Student: The target is the probable GTP-binding protein EngB from an Acholeplasmataceae bacterium: METKFLKSVFNMKQLDPKTLPEILLVGRSNVGKSSFINALLNRKNIARTSSTPGKTISLNYFQVSDGYFLVDAPGYGYAKRSKAMQDDFLNLMNSYLSLPNRIDLVLLLIDFRVGPTEDDLVMLNYLLERKLNFQIILTKADKVKMSERVKKLRMIEEKTYGIPHIITSAETKMGYNKVNELIKELITGGQNEK

The starting nanobody, numbered sequentially along its chain, is: QVQLQESGGGLVQAGGSLRLSCAASEHLDDFASLGWFRQAPGKEREFVAAIDVGDDKTYYADSVKGRFTISRDNAKRTQYLQMSSLKPEDTAVYYCAAQRFFSTSLEPSRFRYWGQGTQVTVSS

Here is the predicted structure of the unmutated complex.
Amino acid sequence: METKFLKSVFNMKQLDPKTLPEILLVGRSNVGKSSFINALLNRKNIARTSSTPGKTISLNYFQVSDGYFLVDAPGYGYAKRSKAMQDDFLNLMNSYLSLPNRIDLVLLLIDFRVGPTEDDLVMLNYLLERKLNFQIILTKADKVKMSERVKKLRMIEEKTYGIPHIITSAETKMGYNKVNELIKELITGGQNEK
Amino acid sequence: QVQLQESGGGLVQAGGSLRLSCAASEHLDDFASLGWFRQAPGKEREFVAAIDVGDDKTYYADSVKGRFTISRDNAKRTQYLQMSSLKPEDTAVYYCAAQRFFSTSLEPSRFRYWGQGTQVTVSS
Repeated sequence: METKFLKSVFNMKQLDPKTLPEILLVGRSNVGKSSFINALLNRKNIARTSSTPGKTISLNYFQVSDGYFLVDAPGYGYAKRSKAMQDDFLNLMNSYLSLPNRIDLVLLLIDFRVGPTEDDLVMLNYLLERKLNFQIILTKADKVKMSERVKKLRMIEEKTYGIPHIITSAETKMGYNKVNELIKELITGGQNEK
Repeated sequence: QVQLQESGGGLVQAGGSLRLSCAASEHLDDFASLGWFRQAPGKEREFVAAIDVGDDKTYYADSVKGRFTISRDNAKRTQYLQMSSLKPEDTAVYYCAAQRFFSTSLEPSRFRYWGQGTQVTVSS
């Protein structure tokens, strides 16, 4: 799997024409999004190269082989943002998420140990309102005892309206084959009987 | 490869009933949503009914609400469309569909997997 960083996008005028399927990653700060990206793409430190937390608000584009763009959004819920930076964040995210026919799939990362925070639920409801395709990813599964897993899953399912999820761990690579299989189905398109 | 196969179409008089079946090549719980669409000659494919796999919540087009019922049987890997009080304007090719990803969109473009279609003809 060959992957390269393409660019950071700070506003919609900087978007290039869509030439490949676009998969957006969203998640709360500290959900393990950088570790998820690095494990998904089988690369070290690819996700940390473009900005420091709280300073720069951008969408970071990675091209994965000739198959798709992986778009890394700024983590939401970062408490140390200035008002100006929070406004920049909201403007960027609202503008990007509102584009018609741009985003093929959103991966919504939720920390399995904590379950959905209020910020996660705000993002989830926004995805529902925009009618975007999305898949919930429960991260850090290696941090959850097997004896607690059923109870945590039931609580998560209740708060997320029974929406299906994939359980993952960047440490063990649990669930990554399933995520890659779903991405592969997306980029090859669905069957068309006509 | 996901395969969907419809059956149960045919000719029926107005006011009559039919049940369409759609067999899937894998467990229905592997999908986020299942649905039925239809296409009359010269028209665009339109939404008929859908069911969310997680909570079995159902959705219907206004034109069929109260007359059509979507359901599923996981043991048989089959979804169903029960059609009642059929009208000539229900005449169309009916397609079953499935989607891996969750979305509140009911547009045909959001469904990835489709059956071959089954003809339903309602005579007056």

Tutor: Every structure and every effect on binding here is a computer prediction, not a measurement.

Student: Does D55K, in the binder's CDR2, compromise recognition of the target?

Tutor: Yes, predicted recognition is compromised. D55 only grazes target Y161, and with lysine the binder has no reliable placement. A longer, positive side chain may suit this spot poorly. The starting design remains the baseline.

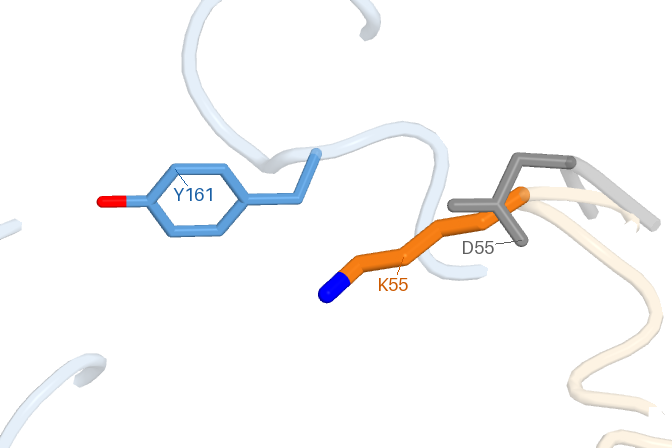
D55K beside target Y161, with the old side chain gray, the new one orange and the target blue. Each close-up shows one of several predicted models, with close polar atoms joined by dashes; the text follows the consensus of the predictions, so the two can differ.

Student: Is S105D, in CDR3, neutral as far as binding goes?

Tutor: No, it's predicted to be detrimental, so serine stays. S105 rests against target K131. Aspartate might seem a natural partner for that lysine, but no convincing complex emerges to support the pairing.

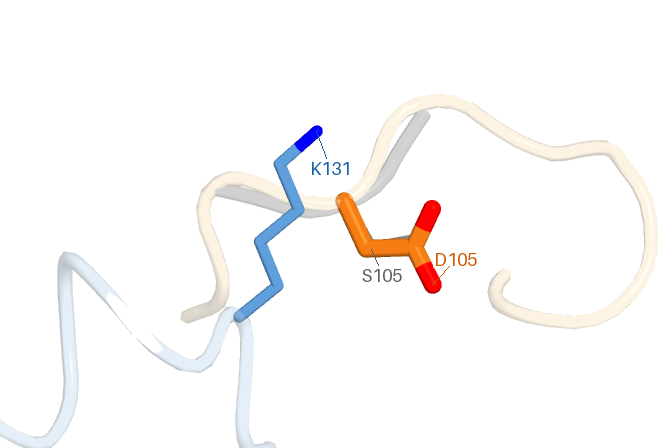
S105D beside target K131.

Student: Can you tell me whether R110N, in CDR3, damages the interface?

Tutor: Yes, predicted binding suffers badly, so arginine stays. R110 hydrogen-bonds to the backbone of target K131. Asparagine may be too short to reach it, though the mutant's placement is uncertain.

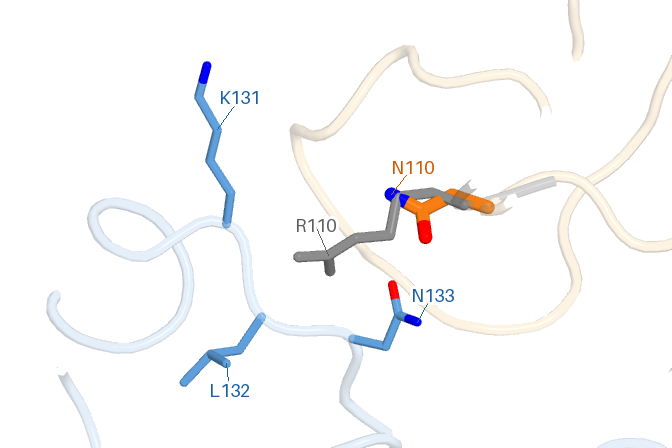
R110N with target K131, L132 and N133.

Student: How would you characterise the impact of G54S, in CDR2, on the bound state?

Tutor: The modelled bound state is strongly destabilised, and glycine stays. G54 just brushes target G162, while serine yields no dependable pose. Perhaps the loop needs glycine's small size or backbone freedom.

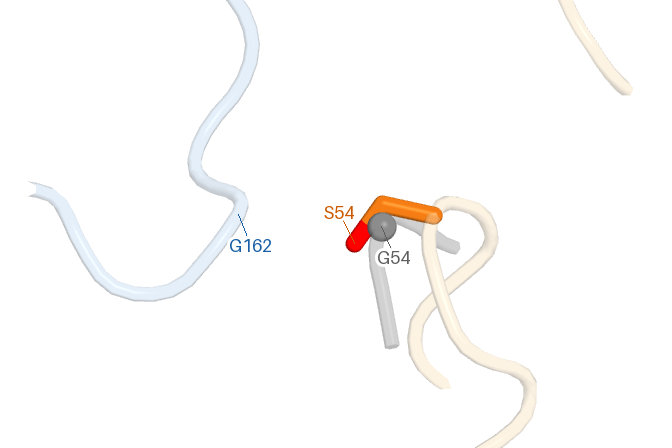
G54S beside target G162.

Student: Does D55N compromise recognition?

Tutor: No, predicted recognition improves, and D55N enters the baseline. The glancing contact with target Y161 becomes a hydrogen bond to its backbone. Unlike aspartate or lysine, asparagine offers a short, neutral amide, which may suit that loop. Elsewhere, binder R112 loses its backbone bond with target Q191, and binder Q116 loses contact with target E193.

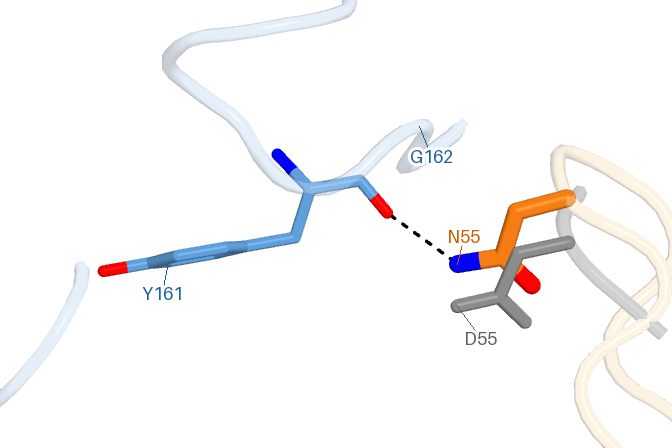
D55N with target Y161 and G162.

Student: Is D52G, in CDR2, a neutral mutation?

Tutor: Yes, it's predicted to be about neutral. Neither residue contacts the target steadily. Binder N55 gains contact with target G162, but without clear benefit, so the baseline keeps D52.

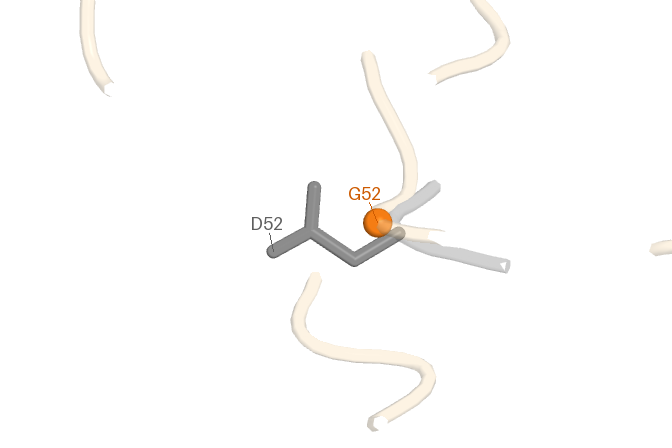
D52G, with no target residue close enough to draw.

Student: Would T104I, in CDR3, damage the interface?

Tutor: Yes, binding is expected to suffer greatly, so threonine stays. T104 lies against target L128 and hydrogen-bonds to its backbone. Isoleucine leaves the complex poorly defined, possibly because it is bulkier and lacks the hydroxyl.

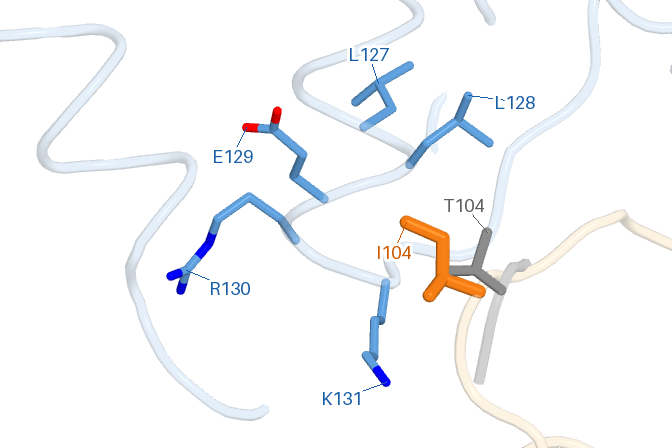
T104I laid onto the earlier design's pose, with target L127 through K131.

Student: How does S105T affect the bound state?

Tutor: It is sharply destabilised in the prediction, so serine stays. S105 sits against target K131, whereas the threonine version cannot be placed reliably. Together with aspartate's result, this suggests little tolerance for anything larger than serine.

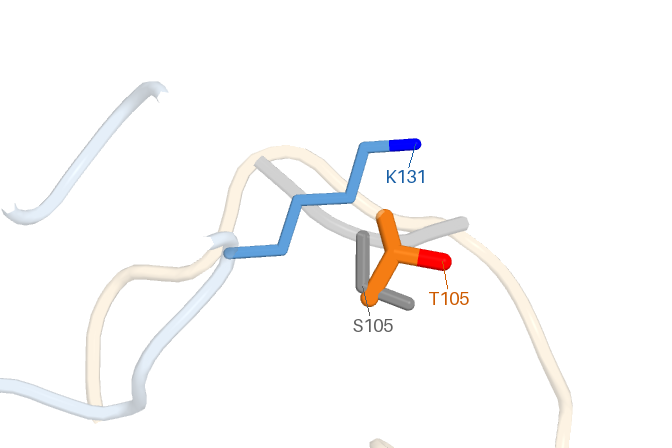
S105T beside target K131.

Student: Does R100S, in CDR3, compromise recognition?

Tutor: Yes, predicted recognition weakens, and the baseline stands. R100 leans on L182 and E185 in a target helix and forms a salt bridge with E185. Serine manages only a hydrogen bond to E185, which probably cannot replace the charge pairing and packing.

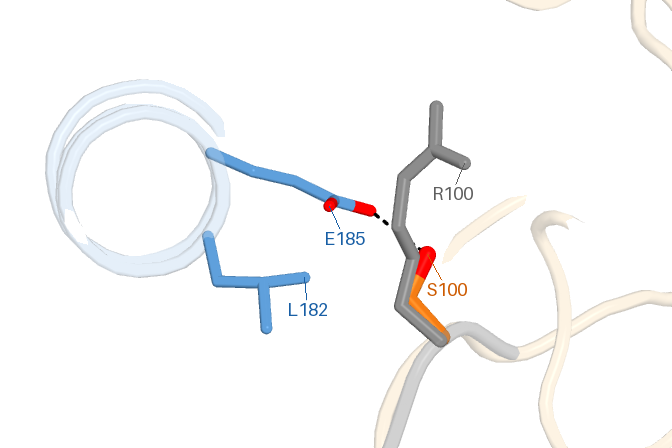
R100S with target L182 and E185.

Student: Is T104Q neutral for binding?

Tutor: No, it's predicted to be highly detrimental, and T104 is retained. Threonine's packing and hydrogen bond at target L128 give way to an uncertain pose. Glutamine is polar too, so the compact shape and position of the hydroxyl may matter more than polarity alone.

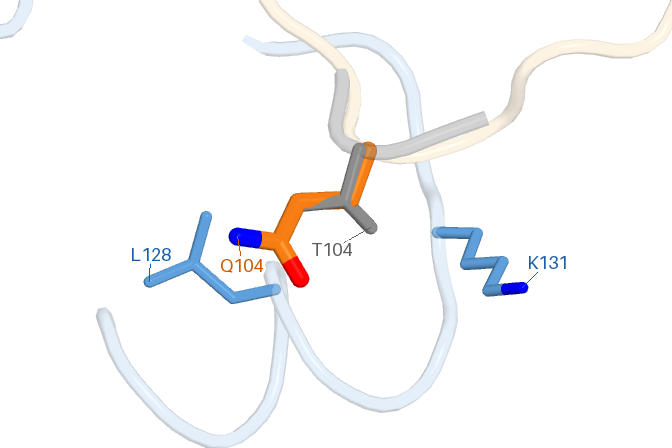
T104Q with target L128 and K131.

Student: Can you tell me whether F102S, in CDR3, damages the interface?

Tutor: It's expected to benefit binding, and it joins the baseline. F102 contacts target L128, F134 and I163. Serine gives up L128 and I163 but keeps both the packing and the backbone-to-backbone hydrogen bond with F134, in a target strand. That backbone pairing may matter more than the ring, although the contacts don't explain the gain.

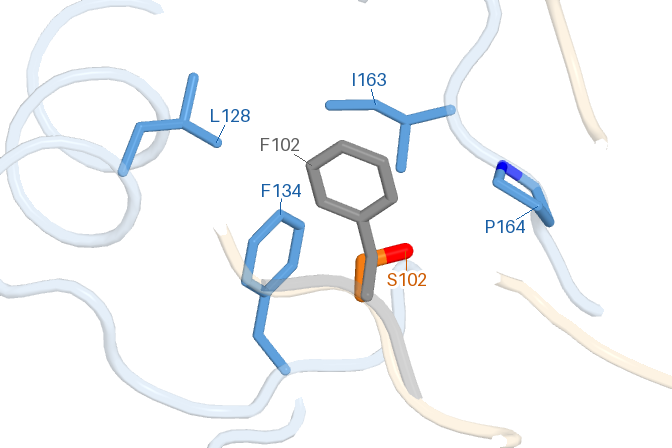
F102S with target L128, F134, I163 and P164.

Student: How would you characterise the impact of G54S on this baseline?

Tutor: The computed bound state is strongly destabilised, as in the earlier round. Glycine skims target G162, and serine again gives no trustworthy arrangement. G54 stays, now favored in two backgrounds.

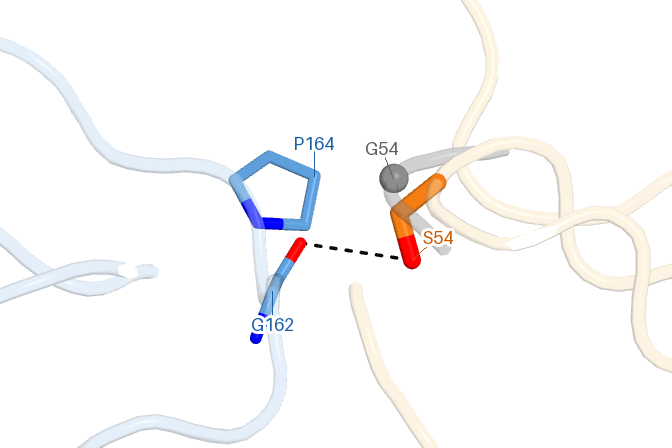
G54S with target G162 and P164.

Student: Does F101Q, in CDR3, compromise recognition?

Tutor: Yes, predicted recognition is severely compromised, so the mutation is dropped. F101 nestles against target L105, N133, L182 and L186, while the glutamine version has no clear placement. A polar amide is probably a poor match for three leucines.

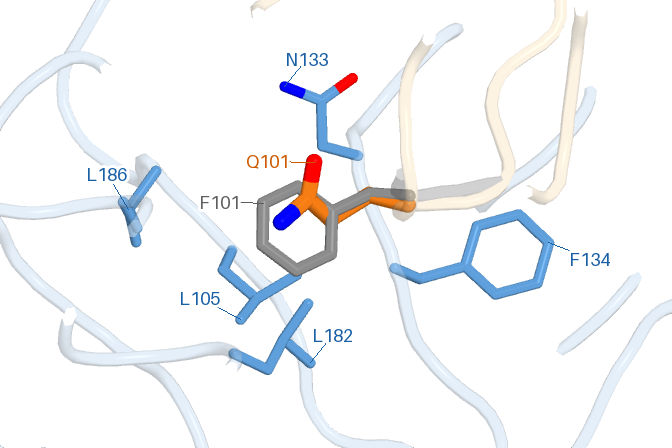
F101Q with target L105, N133, F134, L182 and L186.

Student: Is Q99R, in CDR3, a neutral change?

Tutor: No, it's predicted to be beneficial and is carried forward. Q99 scarcely reaches target N133, arginine has no steady target contact, and binder R112 loses its packing against target L186. These contacts don't explain the improvement.

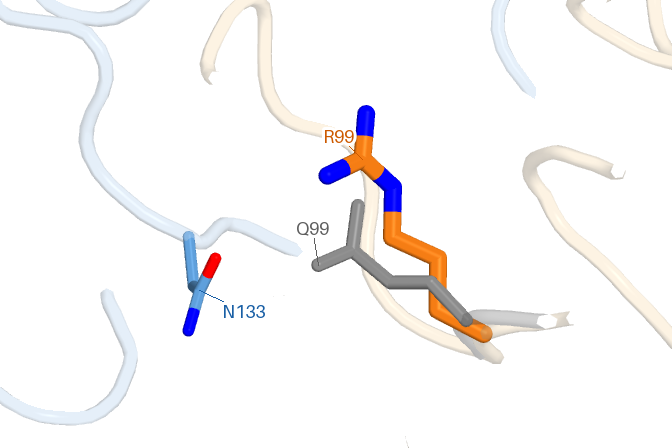
Q99R near target N133.

Student: Would A32G, in CDR1, damage the interface?

Tutor: Yes, predicted binding suffers heavily, so alanine stays. Its faint contact with target P164 disappears, and binder R100 stops packing against target E185. Those losses look small for such an effect, so glycine may also loosen the binder's loops.

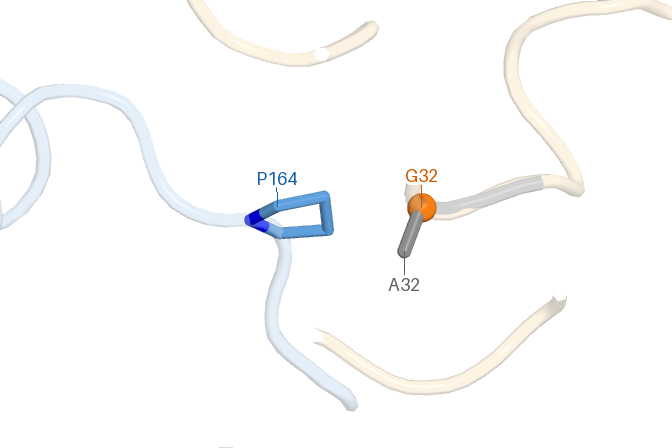
A32G near target P164.

Student: What is the impact of F101V on the bound state?

Tutor: The modelled bound state is stabilised, and F101V joins the baseline. Valine keeps the contacts with target L105, N133 and L182, giving up L186. Set beside glutamine's result, this suggests the patch needs a hydrophobic partner but not an aromatic ring.

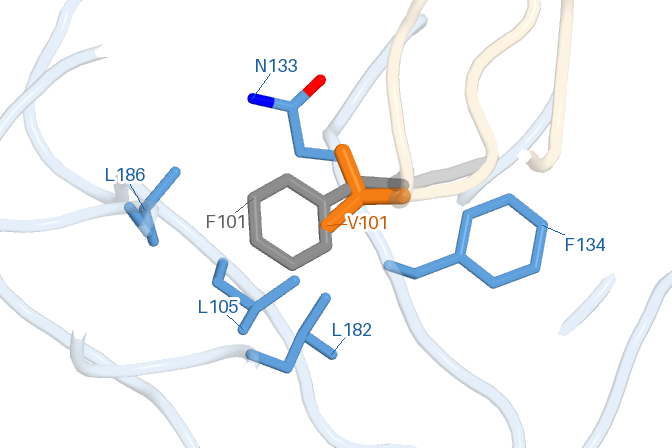
F101V with target L105, N133, F134, L182 and L186.

Student: Which design comes out best overall?

Tutor: The one carrying D55N+Q99R+F101V+F102S. Its interface is confidently modelled, and its predicted binding is far better than the starting design's.

Its sequence is: QVQLQESGGGLVQAGGSLRLSCAASEHLDDFASLGWFRQAPGKEREFVAAIDVGNDKTYYADSVKGRFTISRDNAKRTQYLQMSSLKPEDTAVYYCAARRVSSTSLEPSRFRYWGQGTQVTVSS

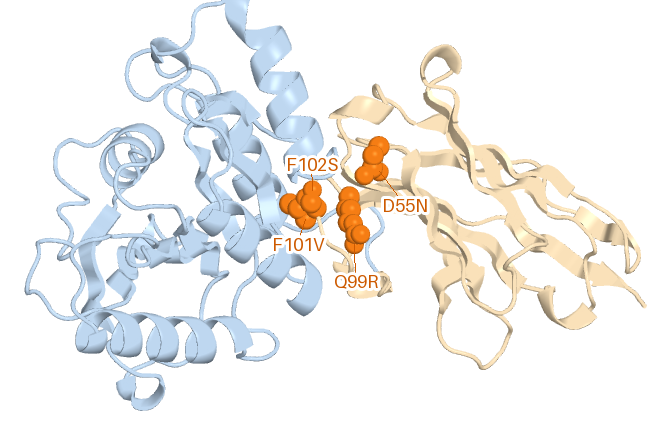
The whole final complex, with the target pale blue, the binder pale orange and the side chains of D55N+Q99R+F101V+F102S as orange spheres.

Student: What does this target want from a binder?

Tutor: The predictions favor an interface carried mainly by CDR3. They favor arginine at binder position 100 to pair with target E185, a compact hydrophobic residue at 101 against target L105 and L182, and serine at 102, whose backbone pairs with target F134.

Hydrogen bonds to the target's backbone recur: binder N55 to Y161, T104 to L128, and S103 and R110 to K131. Binder R112 also forms a salt bridge with target E193, and binder Y113 hydrogen-bonds to target E185, though no round tests positions 103, 112 or 113. Arginine at 99 is favored without any steady contact.

The predictions argue against enlarging binder G54 or S105, trimming A32, R100 or R110, replacing T104 with something bulkier, or placing a charge at 55 or a polar amide at 101.